Design review of a minibinder against malonate decarboxylase acyl carrier protein

The target is the malonate decarboxylase acyl carrier protein from Lentisphaerota.

Target sequence: MEHLEYEFREAGGETKARQSYVLTGVVASGNLEVLMQPKNLEGGCRFVIDTAAKGFAASWQAVLMDFMARFRPANLLVEINDHAASPAVVSLRLDQAYELLTGK

Starting binder sequence: SEEFAKELEEAIEELLSNVGNEKIKRRLGDAVKISAVGYLAGEFTDEELIRMFREAMEEIGVPEEDRKKLEELYKKVIEVLKKQ

Backbone model:
């Protein structure tokens, strides 16, 4: 088990949430749980990750940087419980959660 | 190197040019590029890359009839990655 935290601050981002939070992937057979919600972070975004896998810091950073570049969110708190999902699955689940949160 | 970056980009583009659905193309493209970063950082083996790509195609919803062809093209991407 590993605990990771990432913070991003990018000018000009916004998050137009249509609901107070999104929770996806809640099942023992699921390999990834994402809780995503608006949070006053002075324009920033914070990712809090608990993962069953160790030693994948570069992959986590790549996934999160790609998400940030694609959506340019602001004031977003994302809590992830990972049971060894691949980078592609993490990226997909983050996209799905954000699209639900914002109604896109 | 510049040659490596161009060769990798060309292999990825060849793969993605065989995907007609724009949403699937974007998601596969993201998956391939993210996995390449992890591989180059030493976080994955080439066998793990193949397994993860199969999973990605399934999760993203790539039509079954396209998966064998896309996997063959992805093996070309892996061959380029192994040259680094």
């Amino acid at each position: 088990m590993e605990h990771l935290e990432y913070e991003f601050r990018e000018a000009g981002g916004e998050t137009k949430a249509r609901q107070s939070y999104v929770l996806t992937g809640v099942v023992a057979s699921g390999n990834l749980e994402v809780l995503m919600q608006p949070k006053n972070l002075e324009g920033g975004c914070r990712f809090v990750i608990d993962t069953a896998a160790k030693g994948f810091a570069a992959s986590w950073q790549a996934v999160l940087m790609d998400f940030m570049a694609r959506f340019r969110p602001a004031n977003l708190l994302v809590e992830i419980n990972d049971h060894a999902a691949s980078p592609a699955v993490v990226s997909l689940r983050l996209d799905q959660a954000y699209e639900l949160l914002t109604g896109k | 190197s510049e040659e490596f970056a161009k060769e990798l980009e060309e292999a990825i583009e060849e793969l993605l040019s065989n995907v007609g659905n724009e949403k699937i193309k974007r998601r596969l493209g993201d998956a391939v590029k993210i996995s390449a970063v992890g591989y180059l950082a030493g976080e994955f083996t080439d066998e793990e890359l193949i397994r993860m790509f199969r999973e990605a195609m399934e999760e993203i919803g790539v039509p079954e009839e396209d998966r064998k062809k896309l996997e063959e093209l992805y093996k070309k991407v892996i061959e380029v990655l192994k040259k680094q």

Every structure described here, and every gain, loss or neutral result, is a computational estimate rather than a measurement.

The first mutant, E43K, is computed to be strongly unfavorable against the starting design. Glu43, in a binder loop, lies against target Phe56 and Ala58 and hydrogen bonds to the backbone of Ala57, Ala58 and Ser59, as well as to the Ser59 side chain. With lysine there, the binder cannot be placed reliably. A carboxylate can accept hydrogen bonds from backbone amides and lysine cannot, which probably explains the loss.

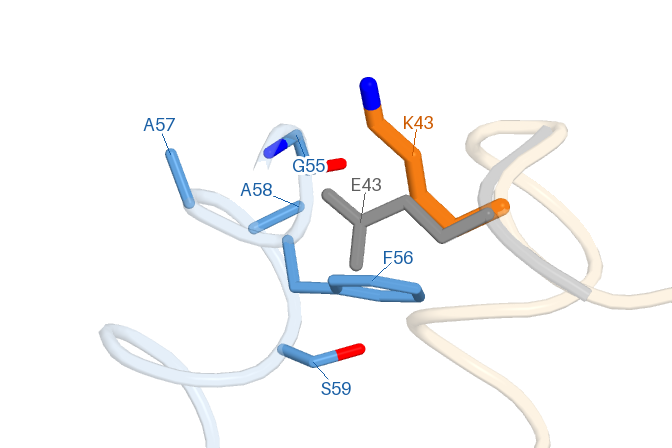
E43K is laid onto the earlier pose, with the old side chain in gray, the new one in orange and target residues Gly55 to Ser59 in blue. Each close-up shows one of several predicted models, with close polar atoms joined by dashes; some don't hold up in repeat predictions, and the text doesn't count them.

K23R+E43H+E59D is also heavily disfavored by the calculation. In the starting binder, Lys23 only grazes target Glu99, while Glu59 forms a salt bridge with target Arg93. The mutant has no dependable pose. Removal of the Glu43 hydrogen bonds is a likely contributor, but the three changes cannot be separated.

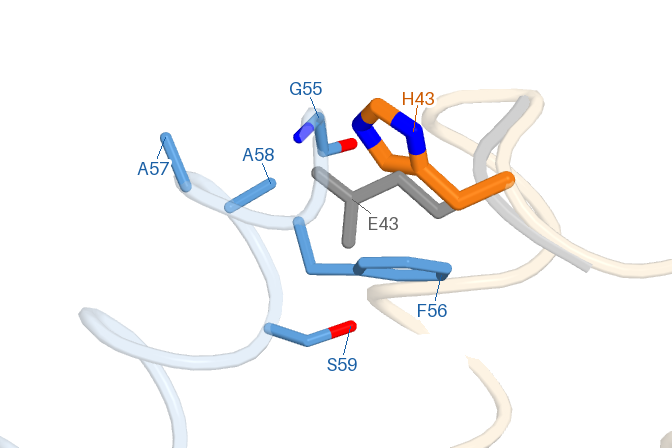
E43H is overlaid on the earlier pose beside target residues Gly55 to Ser59.

For D30H, the predicted effect is large and negative. Asp30, on the binder's second helix, makes a salt bridge with target Arg70 but also sits near the target's acidic Asp66 and Asp95. Histidine removes that like-charge pairing, gives up the salt bridge and simply rests against Arg70. Removing the charge is evidently not enough, perhaps because the ring fits poorly among these polar groups.

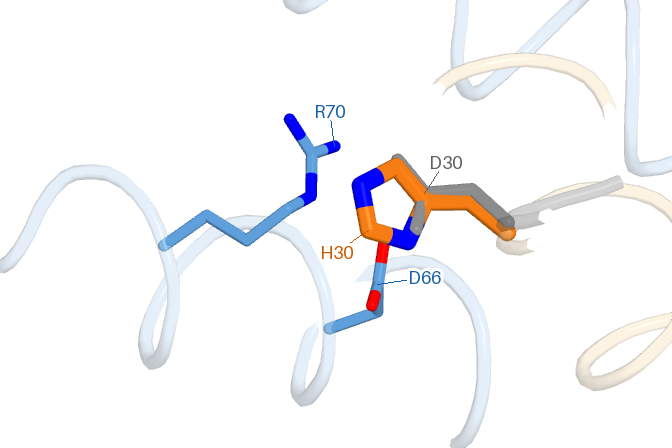
D30H is shown with target Asp66 and Arg70.

R27F+I34V+F44L is computed to be unfavorable. At binder position 27, phenylalanine keeps the contact with target Leu92 and adds Ala88, but forfeits the salt bridge to Glu99. Binder Val34 no longer reaches target Pro87, and binder Leu44 keeps target Phe56 while losing Ser59 and Pro87. Contacts along the binder's third helix also shift. Thinner packing and the missing salt bridge may both contribute.

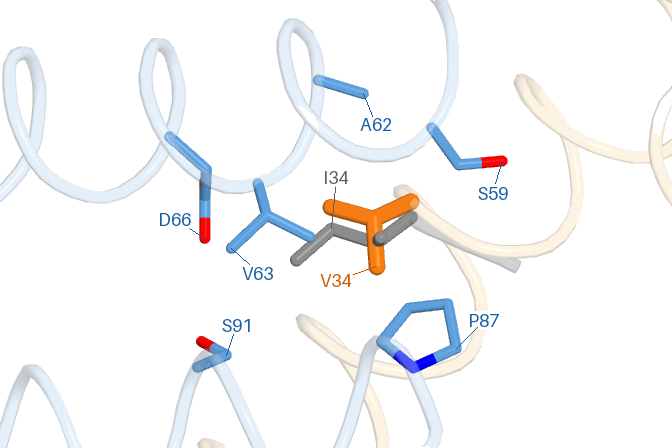
I34V is shown among target Ala62, Val63, Asp66 and Pro87.

D30S is strongly favored by the calculation and becomes the running best. Binder Ser30 hydrogen bonds to both target Asp66 and Arg70, replacing the aspartate's mixture of attraction and repulsion. The gain comes even though binder Ile34 slips away from target Pro87. Taken with the histidine result, this suggests that the site suits a small, neutral group able to donate and accept hydrogen bonds.

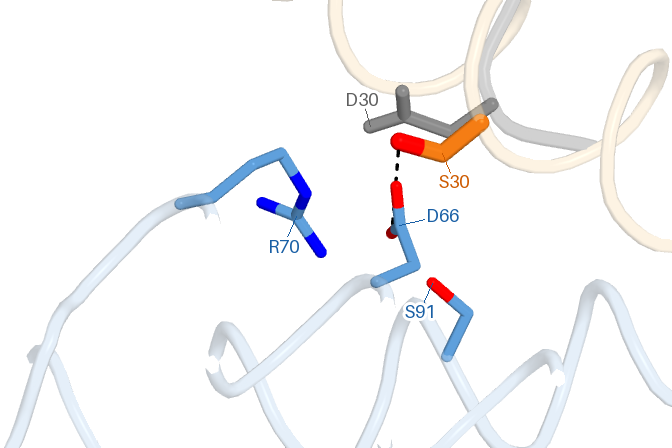
D30S appears beside target Asp66, Arg70 and Ser91.

A31G, made on the design carrying Ser30, has a strongly negative predicted effect. The methyl group of binder Ala31 sits against target Ala88, whereas glycine only brushes Pro87 and Ala88. Binder Glu55 also loses its hydrogen bond to target Ser86, and new packing elsewhere does not compensate. Glycine probably leaves a gap and may make the second helix less stable.

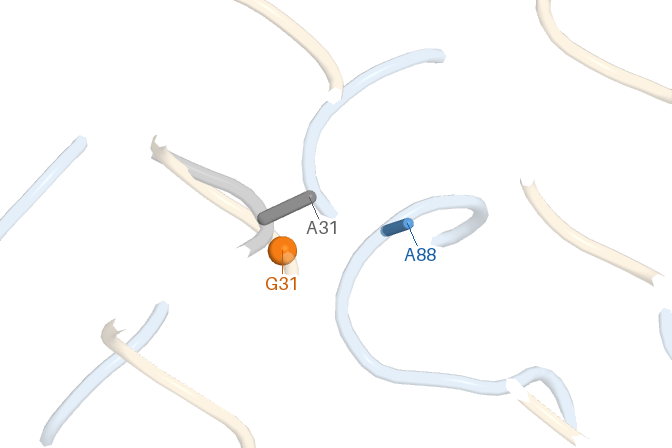
A31G is shown opposite target Ala88.

The calculation strongly disfavors E43G. Glycine removes the binder side chain that hydrogen bonds to target Ala57, Ala58 and Ser59, and the modelled complex becomes uncertain. Since this change adds neither bulk nor positive charge, the result points to the glutamate's own interactions as important, though a looser loop could also play a part.

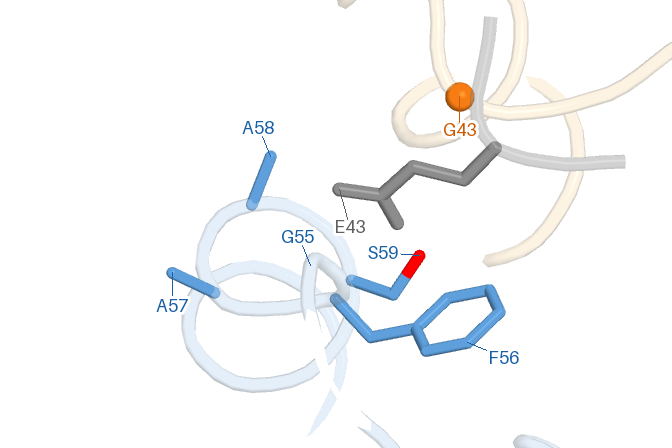
E43G is shown with the target segment from Gly55 to Ser59.

A56F is computed to be favorable and joins Ser30 in the running best. Ala56, on the binder's third helix, hardly reaches target Ala88, while phenylalanine spreads over Ala88, Val89 and Leu92. Covering this nonpolar face of the target helix appears to outweigh the loss of binder Glu55's contacts with target Ser86 and Val89.

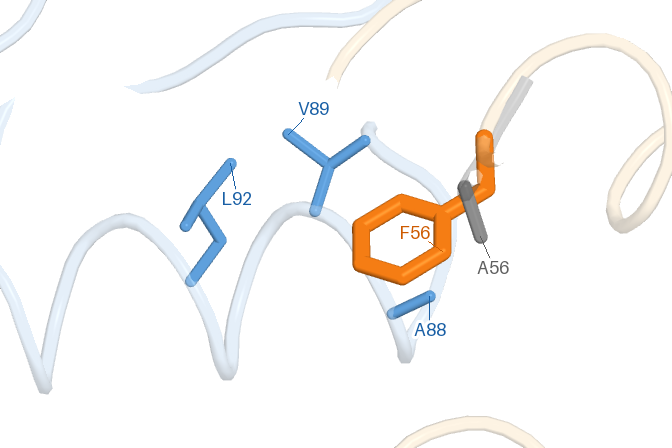
A56F is shown against target Ala88, Val89 and Leu92.

The predicted effect of I34V+G38N+F44I is strongly negative. In the running best, binder Ile34 lies on target Ala62, Val63 and Asp66, binder Gly38 just meets target Ser59, and binder Phe44 contacts target Phe56 and Pro87. No trustworthy arrangement emerges for the mutant. It shrinks two packing side chains and adds one where there was none, and any of these changes could be responsible.

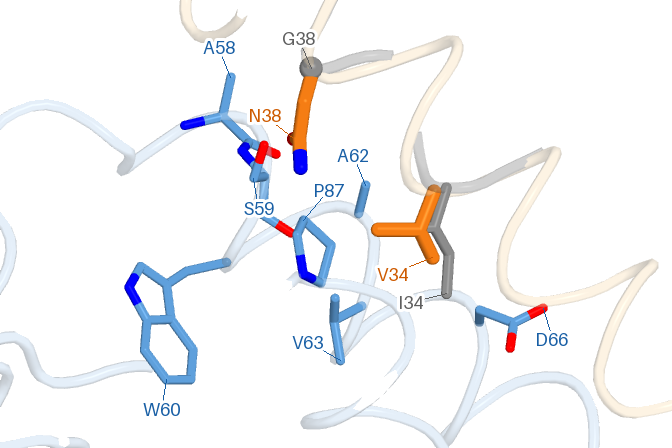
I34V+G38N is laid onto the earlier pose near target Ser59, Ala62, Val63, Asp66 and Pro87.

S35F+F56A+I60Y is favored by the calculation and becomes the running best, keeping Ser30 and returning position 56 to alanine. Binder Ser35 has no consistent target contact, but Phe35 lies against target Pro87 and Ala88. Binder Tyr60 retains the isoleucine's contact with target Leu92, adds packing on Ala88 and hydrogen bonds to that residue's backbone. Binder Arg26 also gains a salt bridge to target Asp95, while coming up against the like-charged Arg70. The two new rings plausibly more than replace the one removed, although no single change can be credited.

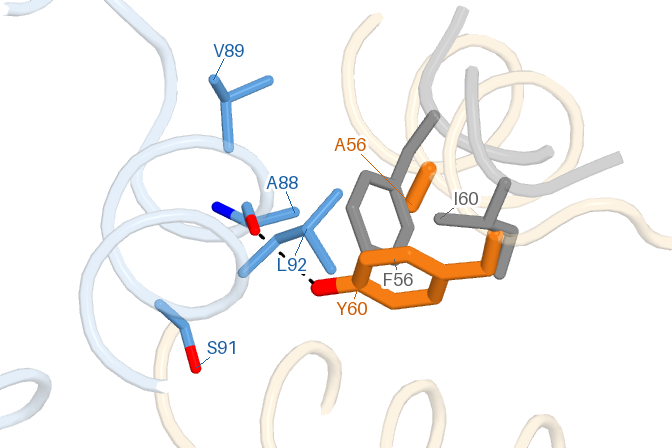
I60Y and F56A are shown with target Ala88, Val89, Ser91 and Leu92.

A31R is computed to be highly unfavorable. Binder Ala31 fits against target Ala88, and with arginine in its place the binder finds no well-defined position. A long, charged side chain probably has no room where the helices approach so closely. As glycine also fares badly, alanine seems near the size this site accommodates.

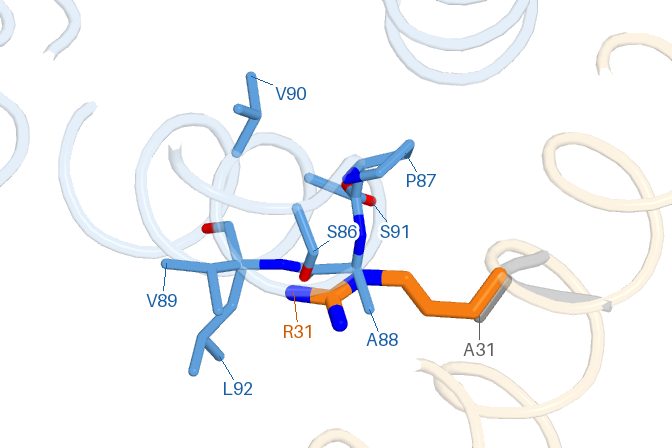
A31R is superimposed on the earlier pose alongside target residues Ser86 to Leu92.

For E43L, the predicted effect is negative. Binder Leu43 still touches target Phe56 and Ser59, but all of the glutamate's hydrogen bonds disappear. Elsewhere, binder Arg26 loses its salt bridge to target Asp95 as binder Arg27 gains one to Glu99. Nonpolar packing seems able to preserve a pose in this background without replacing what the carboxylate supplies.

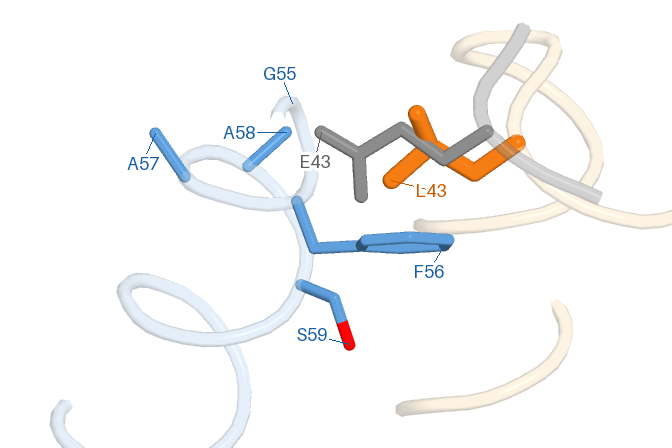
E43L appears next to target residues Gly55 to Ser59.

V37Q is computed to be about neutral, and the running best keeps valine. Either side chain at this position on the binder's second helix rests on target Ala62, and the glutamine amide finds no new partner. The position appears to tolerate some variation in length and polarity.

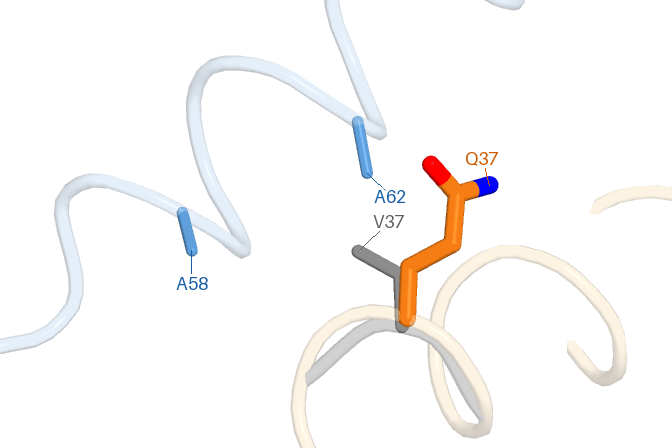
V37Q is shown near target Ala58 and Ala62.

G38N on its own is strongly disfavored by the calculation. Binder Gly38 makes only glancing contact with target Ser59, yet asparagine leaves the binder's placement unresolved. The likely value of glycine is that it takes up so little room, letting the second helix approach the target. This change may also have been enough to spoil the earlier triple mutant that contains it.

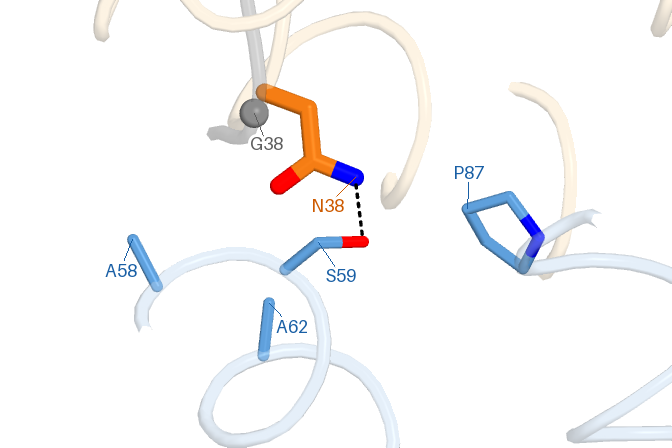
G38N is shown among target Ala58, Ser59, Ala62 and Pro87.

E55L has a negative predicted effect. Glu55, on the binder's third helix, hydrogen bonds to target Ser86, whereas leucine only skims Ser86 and Val89. Target Pro87 also exchanges its contact with binder Ile34 for one with Met52. The change seems to surrender a polar interaction for very little packing.

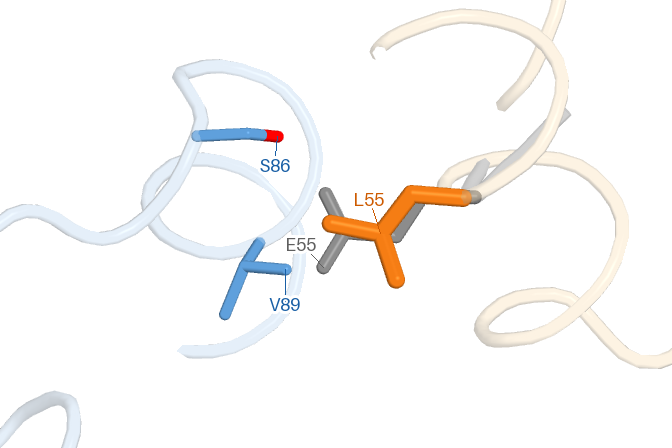
E55L is shown beside target Ser86 and Val89.

F35M+F44A+A56N is computed to be very unfavorable. Before the change, binder Phe35 and Phe44 both meet target Pro87, with Phe44 also covering target Phe56 and Ser59, while binder Ala56 scarcely contacts target Ala88. Afterward there is no reliable model of the complex. Losing the Phe44 ring is a plausible cause, but this mutant does not isolate it.

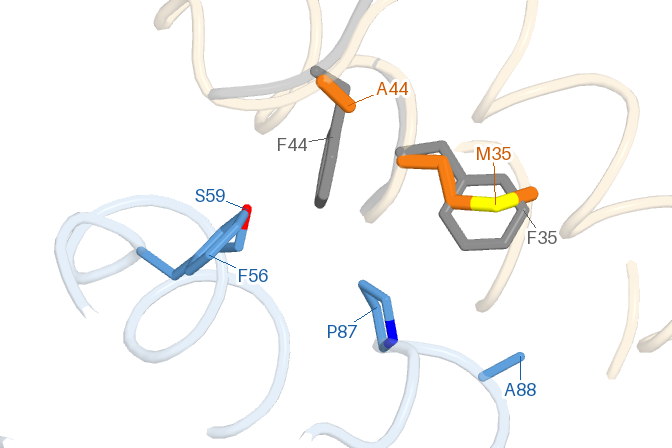
F44A and F35M are shown with target Phe56, Ser59, Pro87 and Ala88.

The calculation heavily disfavors E43K+E59R+Y60Q. The changes remove the binder's Glu43 hydrogen bonds, reverse the charge of a residue lying on target Val89, and take away the ring over target Ala88 and Leu92. The resulting pose is too uncertain to interpret. E43K is damaging by itself in the starting design, so little can be concluded about the other two changes.

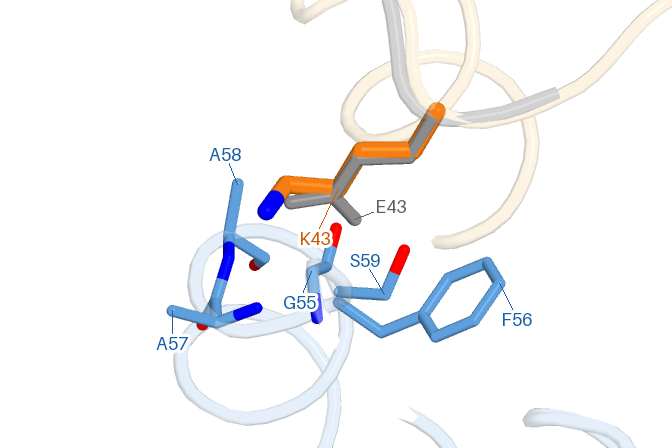
E43K is placed on the earlier pose next to target residues Gly55 to Ser59.

For Y60E, the predicted effect is strongly negative. Binder Tyr60 covers target Ala88 and Leu92 and hydrogen bonds to the Ala88 backbone, while glutamate retains only a faint contact with Leu92. The salt bridge from binder Arg26 to target Asp95 goes too. A carboxylate probably suits this nonpolar patch poorly, and it cannot donate a hydrogen bond as the tyrosine hydroxyl can.

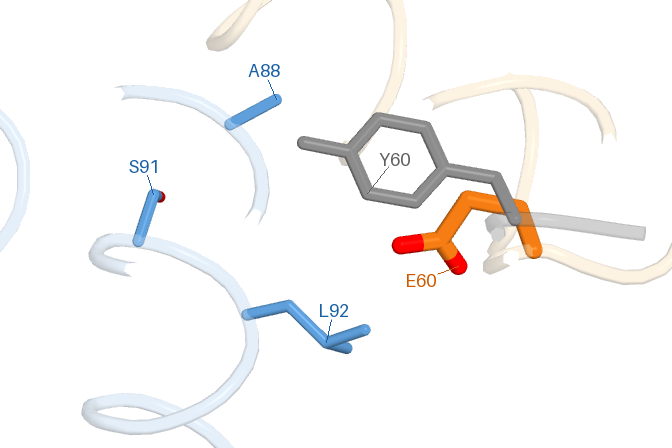
Y60E is shown against target Ala88, Ser91 and Leu92.

F35M is roughly neutral in the calculation, so phenylalanine stays. Binder Met35 keeps the contact with target Pro87 and lets go of Ala88. This suggests that nonpolar cover for Pro87 matters more here than an aromatic ring. It also shifts suspicion in F35M+F44A+A56N toward the other two changes.

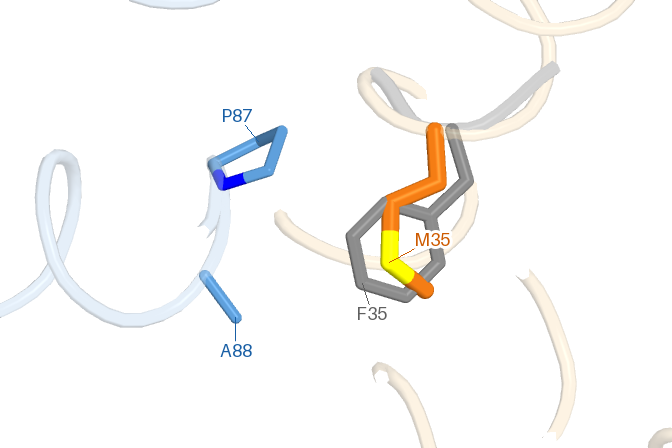
F35M is shown with target Pro87 and Ala88.

The best design overall carries D30S+S35F+I60Y. It is strongly favored over the starting design by the calculation, and its interface is predicted with confidence.

Final binder sequence: SEEFAKELEEAIEELLSNVGNEKIKRRLGSAVKIFAVGYLAGEFTDEELIRMFREAMEEYGVPEEDRKKLEELYKKVIEVLKKQ

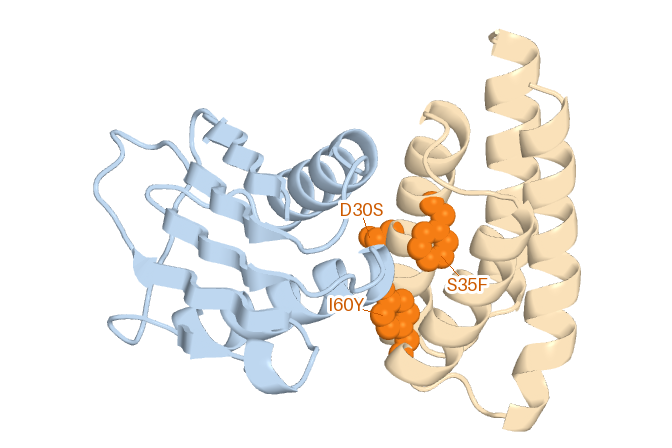
The final complex has the target in pale blue and the binder in pale orange, with the side chains changed by D30S+S35F+I60Y as orange spheres.

The predictions favor a binder that presents glutamate at position 43 to the target backbone from Ala57 to Ser59, with lysine, glycine and leucine all doing worse. Near target Asp66 and Arg70, they favor a small, neutral hydrogen-bonding residue at binder position 30, where serine does much better than aspartate or histidine. They also prefer Glu55 to leucine opposite target Ser86.

The target's nonpolar stretch of Pro87, Ala88, Val89 and Leu92 is predicted to reward coverage. The best design supplies it with Tyr60, which combines packing with a backbone hydrogen bond, and with phenylalanine at position 35, where methionine does about as well. Phenylalanine at binder position 56 helps in an earlier background but is untested alongside these. Binder Ile34 and Phe44 look worth keeping, although the evidence comes only from combined changes, while position 37 accepts valine or glutamine.

Where the chains come close, the predictions favor keeping the binder's small Ala31 and Gly38. They argue against added bulk at either site, against trimming position 31 to glycine, and against an acidic side chain at position 60.